User: A lone arginine stands out at my site, midway along a long strand of the target, the GspI C-terminal domain-containing protein of a Thermodesulfobacteriota type II secretion system.

The target is: MGVLLVVLLQVLTTALRAQETSLDHIQALLVAEKVLQENCGAQTLAAATYQGRDGRFDYLVRVSPQFEVSNPHINQLVRCSLIQVTVSWRQRNQAKSLALQTIRTAVEKKS

My starting minibinder is: GPRVILQIDVYWVRDDDGNFSPFGVDIDPDDDDVSEEEILEALRITLDKAEKVRREWLAEIAARRAAN

In silico complex, binder last:
């Protein structure tokens, strides 16, 4: 078997592995978006931690308040939180993860 | 009690290798209570915080690689 054939097989195998990695990341991102929507709907700002599993994907959600700024002249409060959804899985015995990070800013006004 | 009149989400995706993927922005104003100027100011505040979080994350990864 010639050296050229071995090189062609290695290139093909590398390309197929790259495609599998991309598909896993797409699936993990879809899980992260679903988890964010289900656990951190509109106006969610308070400190919290949730965890669970969706099929072969493990997830951790962390809501971390960052700051509050008051403007008493216009009776407004600005609140900001970081929401982090980390999705973890295994691919060919390697640990993999991605995170969907959201900065959520809410402007509140007294009625 | 207090009422939320504007919510802005700025979000992005990052992975194990320190890659930063394209992000999105969602803006949800209450029609009657929020001016364009207020929306732009809140967006500016949110983007500034997002950039600070990104810089802190990159610095943390660089520090971990240097320690190993």
């Amino acid at each position: 078997m010639g050296v050229l054939l071995v090189v062609l097989l290695q290139v093909l195998t590398t390309a197929l592995r790259a495609q599998e990695t991309s598909l896993d990341h797409i699936q993990a991102l879809l899980v992260a978006e679903k988890v964010l929507q289900e656990n951190c709907g509109a106006q969610t700002l308070a400190a919290a931690t949730y965890q669970g599993r969706d099929g072969r994907f493990d997830y951790l959600v962390r809501v971390s308040p960052q700051f509050e700024v008051s403007n008493p002249h216009i009776n407004q409060l600005v609140r900001c939180s970081l929401i982090q959804v980390t999705v973890s899985w295994r691919q060919r015995n390697q640990a993999k993860s991605l995170a969907l990070q959201t900065i959520r800013t809410a402007v509140e006004k007294k009625s | 009690g207090p009422r939320v009149i504007l919510q802005i989400d700025v979000y992005w995706v990052r992975d194990d290798d320190g890659n930063f993927s394209p992000f999105g922005v969602d803006i949800d104003p209450d029609d009657d209570d929020v001016s364009e100027e207020e929306i732009l100011e809140a967006l500016r505040i949110t983007l500034d915080k997002a950039e600070k979080v990104r810089r802190e994350w990159l610095a943390e990864i660089a520090a971990r690689r240097a320690a190993n």

How do they meet?

Model: That arginine, R104, forms a salt bridge with binder D9. The binder's first strand pairs with the target's through backbone hydrogen bonds, while its helix lies against target F67 and I103. Every structure and binding outcome here is computed, not measured.

User: What does P2W/R14F do, at either end of the binder's first strand?

Model: The mutant is level with the start by the score, so the start remains the best design so far. W2 spreads over target N75 to L77 and E108 to K110, but binder positions 12 and 14 lose their side-chain hydrogen bonds to target Q101. Gain and loss may cancel.

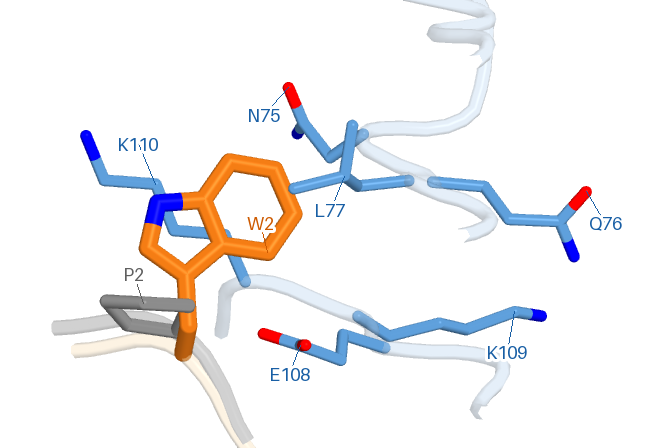
P2W near target N75 to L77 and E108 to K110, with the old side chain gray, the new one orange and target residues blue. Throughout, dashed lines are the polar contacts of just the one model drawn; some don't hold up in repeat predictions, and the text doesn't count them.

User: And E38L/K49F, in the helix?

Model: It is expected neither to help nor to hurt, and is dropped. L38 trades a hydrogen bond to target Q76 for nonpolar contact with Q76 and V107. F49 touches target Q66, F67, C80 and I103 as the lysine does, without its bond to Q66.

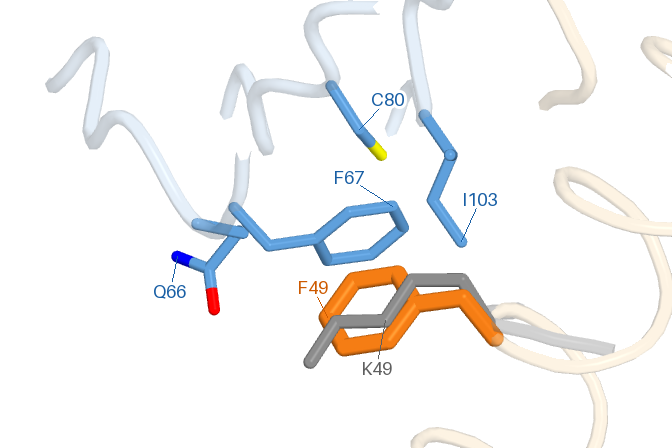
K49F beside target Q66, F67, C80 and I103.

User: What about W12F/R14T/K49E?

Model: This mutant is superior by the score and becomes the best design so far. F12 still lies against target Q101 and I103 without tryptophan's side-chain hydrogen bond, the shorter T14 still bonds to Q101, and E49 keeps the lysine's neighbors. Binder Y11 and V53 gain contact with target L36 and I103, respectively. The fit may be snugger, but no single edit can take the credit.

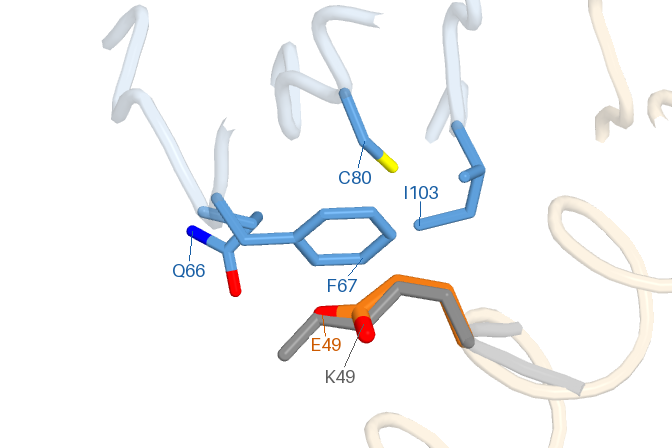
K49E with target Q66, F67, C80 and I103.

User: How does R3H/I8F/D15R fare, along the strand?

Model: It is predicted to diminish binding greatly and is discarded. H3 and F8 keep their backbone bonds, R15 moves from target L98 to H25, and binder F12 loses target I103. The bulkier F8 might disturb the binder's own packing, though the edits are not separated.

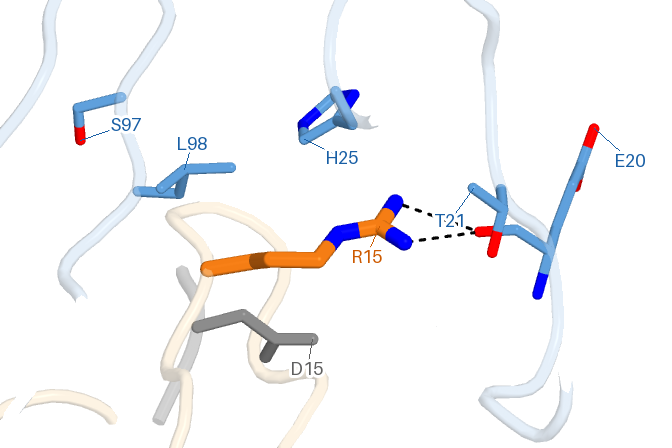
D15R near target H25, S97 and L98.

User: What about the loop edits G1T/D16Q?

Model: Predicted binding is about the same, so neither is kept. T1 retains the backbone bond to target S111. Q16 still bonds to target S97 and also reaches the backbone of A95, suggesting some freedom at both ends.

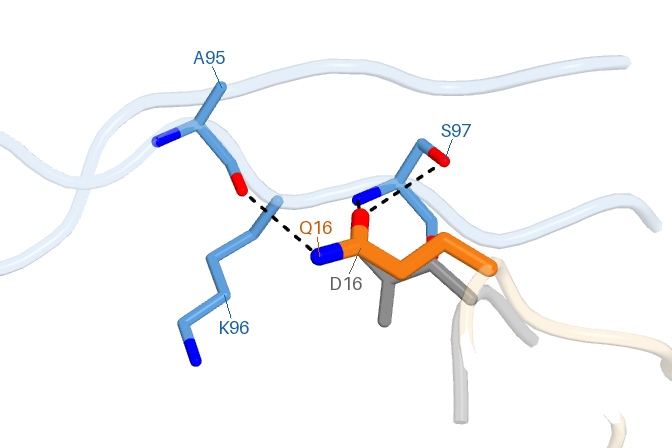
D16Q beside target A95, K96 and S97.

User: And G1S/R3P, at the N-terminus?

Model: The mutant is no more or less likely to bind, by the model, and is set aside. S1 lets go of target S111, while P3 keeps a backbone bond to target K109. Neither that terminal contact nor the arginine side chain seems essential.

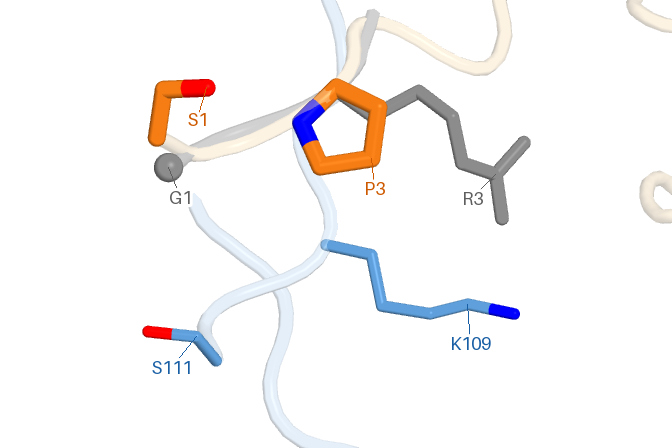
R3P and G1S near target K109 and S111.

User: What comes of D30Y/A50Y, in a loop and the helix?

Model: It is predicted to boost binding, making this the best design so far. Y30, previously out of contact, only grazes target Q43, and Y50 brushes target I103 as the alanine does. Binder D9 and V10 gain hydrogen bonds to target T102. The tyrosines may settle the binder's fold, but their own contacts don't explain the gain.

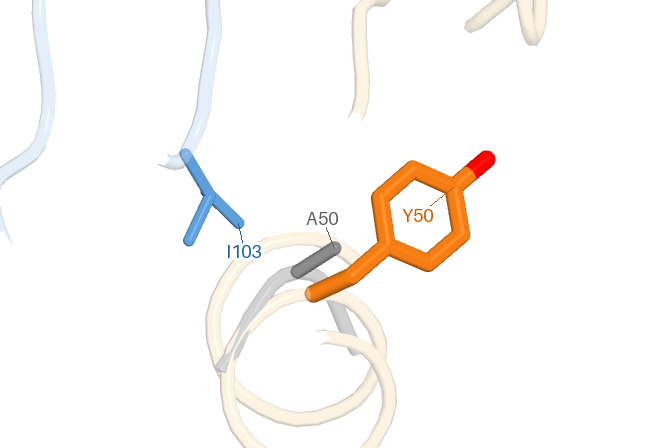
A50Y near target I103.

User: Back on the strand, what does Q7S/F12V do?

Model: It is expected to hurt and is not kept. S7 loses most of glutamine's contact with target R104. V12 holds its backbone bond but no longer covers target L82, Q101 and I103, and the D9 and V10 bonds to target T102 disappear. Both side chains are probably too short.

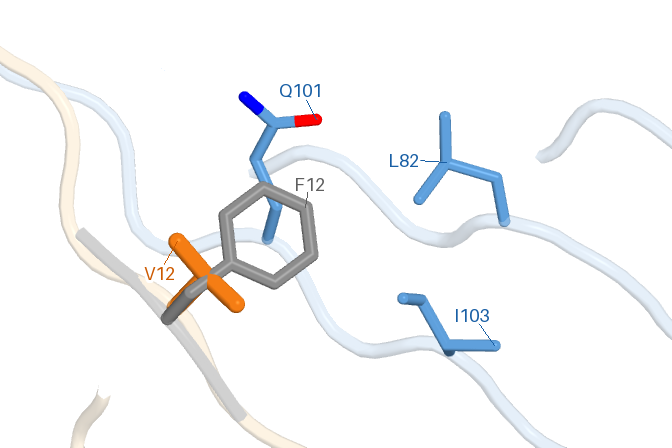
F12V with target L82, Q101 and I103.

User: And I5L/Y11T?

Model: The two designs are comparable by the score, so nothing changes. L5 rests against target V107 and K109 just like isoleucine. T11 gives up target L36 but touches L100 and hydrogen-bonds to T102, apparently a fair exchange.

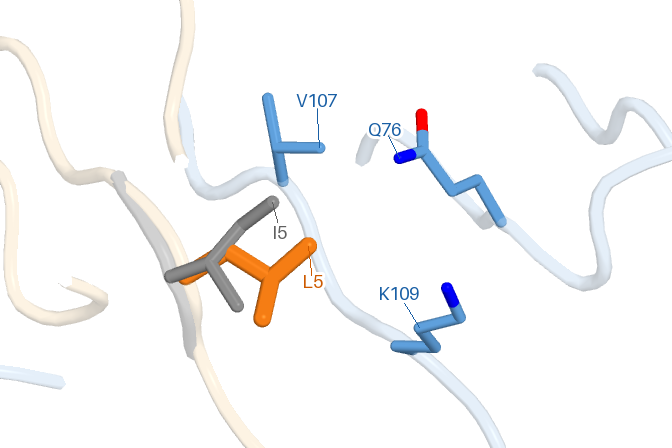
I5L beside target Q76, V107 and K109.

User: What happens with Q7N/I8S/D9N, mid-strand?

Model: This mutant is far less likely to bind, by the model, and is rejected. It cannot be placed reliably, so its contacts are unknown. Neutral N9 cannot form the salt bridge to target R104, N7 is shorter, and S8 removes a hydrophobic side chain that favors strands. Any of these could contribute.

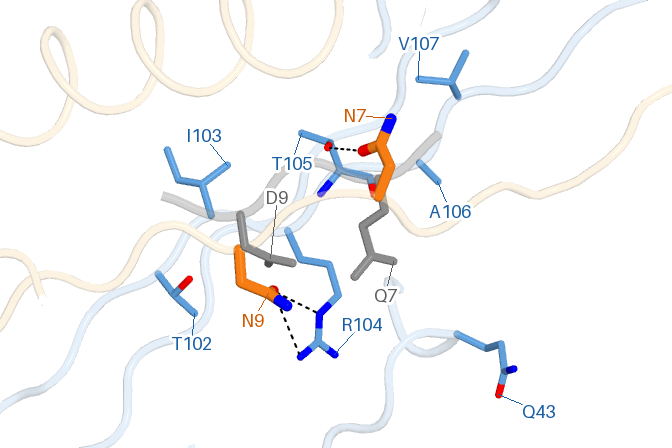
Q7N and D9N near target Q43 and T102 to V107.

User: How about Q7M/V10I?

Model: No real change in binding is predicted, and the edits are left behind. M7 keeps contact with target R104 and adds Q43 and A106. I10 still pairs with target I103 but loses the bond to T102. Length may matter more than polarity at position 7.

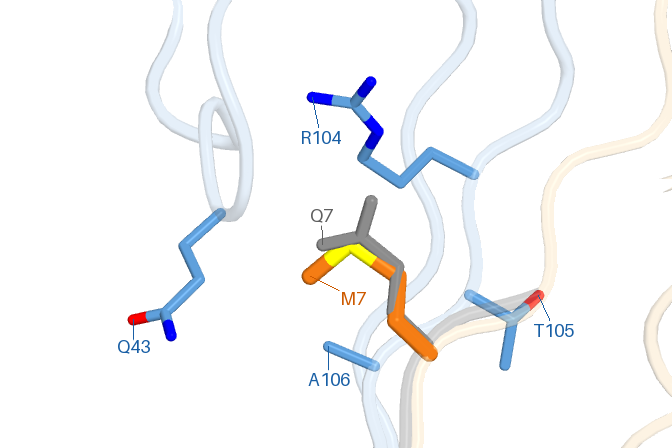
Q7M among target Q43, R104, T105 and A106.

User: And I8Q/D16Q?

Model: It is far inferior by the score and is dropped. No dependable complex emerges. Since D16Q is tolerated in an earlier mutant, suspicion falls on I8Q. Binder I8 meets target T105 only through its backbone, so its side chain may instead support the binder's fold.

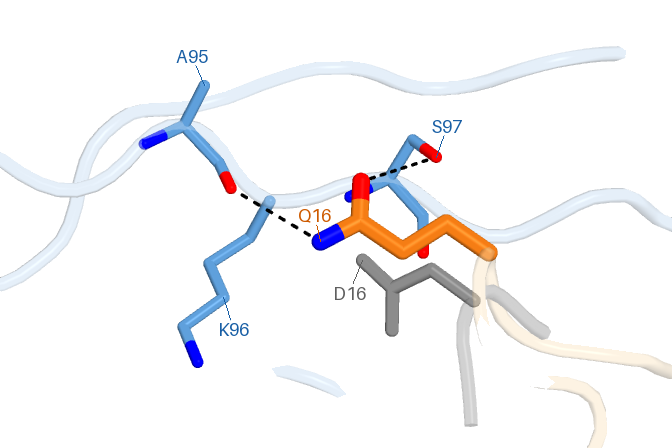
D16Q with target A95, K96 and S97.

User: What does V4I/L6R/D15T do to the strand?

Model: It is expected to hurt badly and is not adopted. I4 keeps valine's partners, R6 stays against target V107, and T15 loosens its hold on target L98. Binder D9 also loses its bond to target T102. A charge beside nonpolar V107 may be costly, but these modest contact changes leave the size of the drop unexplained.

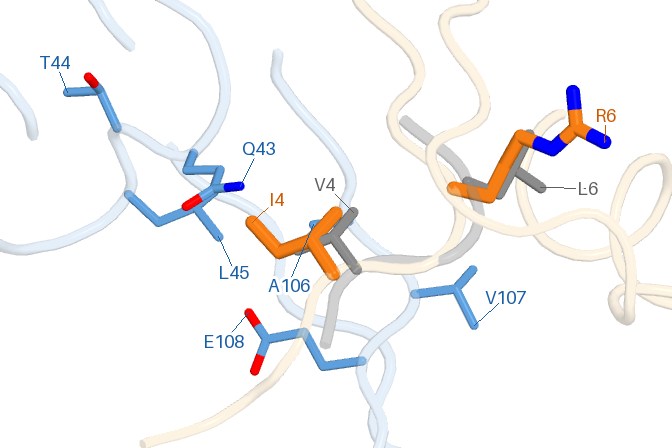
V4I and L6R near target Q43 to L45 and A106 to E108.

User: What about I5L/F12Q?

Model: The mutant is less likely to bind, by the model, so the best design so far stands. L5 keeps its contacts and adds target Q76, while Q12 retains only its backbone bond, leaving target L82 and I103. With I5L tolerated before, the missing ring is the likely cause, as with F12V.

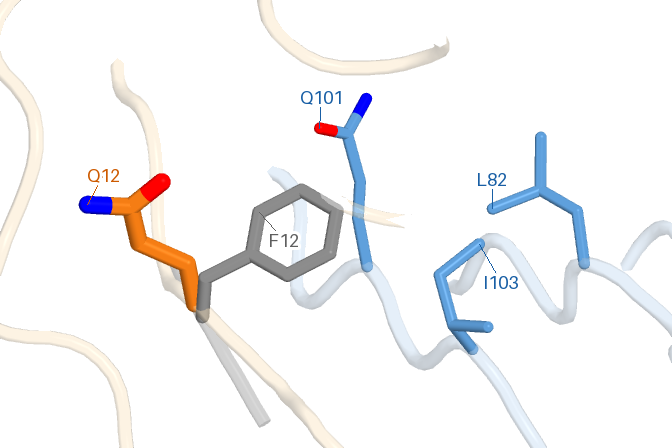
F12Q beside target L82, Q101 and I103.

User: And R3D/I8D?

Model: A steep fall in binding is predicted, and both edits are discarded. The binder has no trustworthy placement in which to check its backbone bonds to target K109 and T105. Position 3 accepts even proline, so the likelier culprit is D8, a charged residue poorly suited to strands.

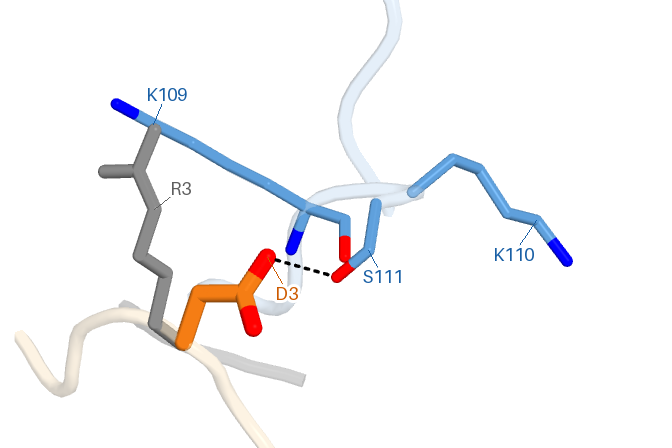
R3D near target K109, K110 and S111.

User: How does R3G/D9L/T46I turn out, across strand and helix?

Model: It is much inferior by the score and is not carried forward. G3 keeps its backbone bond. L9 touches target C40, T102 and R104 but forfeits the salt bridge and the bond to T102, while I46 touches target I103 and T105 without threonine's bond to T105. Nonpolar contact apparently cannot replace these polar links, though a flexible glycine may also contribute.

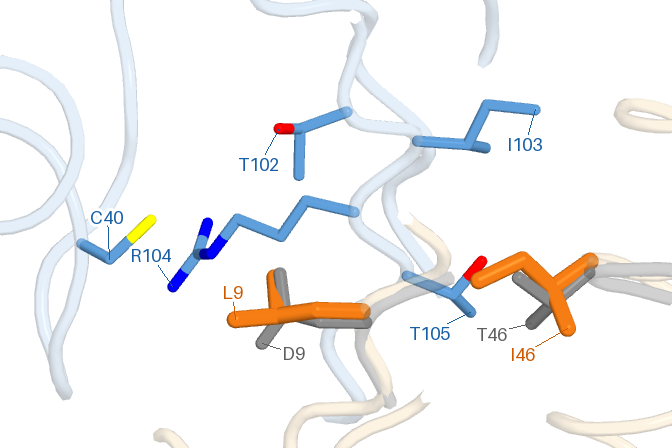
D9L and T46I with target C40 and T102 to T105.

User: Which design is best overall?

Model: The one carrying W12F/R14T/D30Y/K49E/A50Y, which has a confidently modelled interface and is superior to the start by the score.

Its sequence is: GPRVILQIDVYFVTDDDGNFSPFGVDIDPYDDDVSEEEILEALRITLDEYEKVRREWLAEIAARRAAN

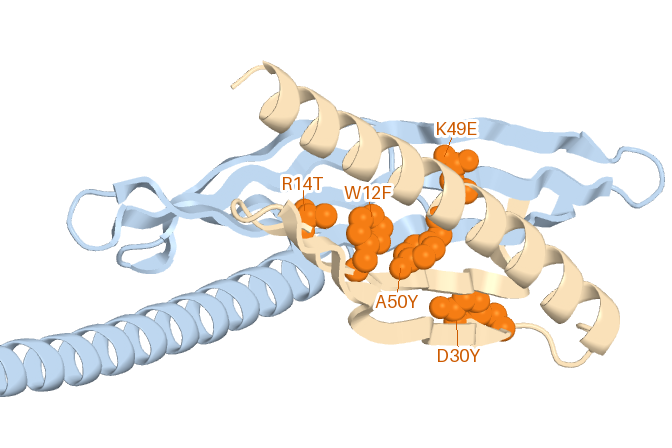
The whole final complex, with the target pale blue, the binder pale orange and side chains that differ from the start as orange spheres.

User: So what does this target want from a binder?

Model: The predictions favor a strand paired along target S97 to K109. On the binder, they favor an aromatic ring at 12 over target L82 and I103, aspartate at 9 facing R104, a long side chain at 7, and isoleucine or leucine at 5 against V107. They also favor keeping L6, I8 and D15, with T46 bonding to target T105, although all of this evidence comes from combined edits. T14, E49 and the tyrosines at 30 and 50 belong to the favored combinations, while positions 1 to 3, 11 and 16 look more forgiving.

The predictions argue against small or polar residues at 12, removing the acid at 9, and replacing I8, since every mutant that replaces it fares far worse. Extra hydrophobic contact alone brings no dependable predicted gain.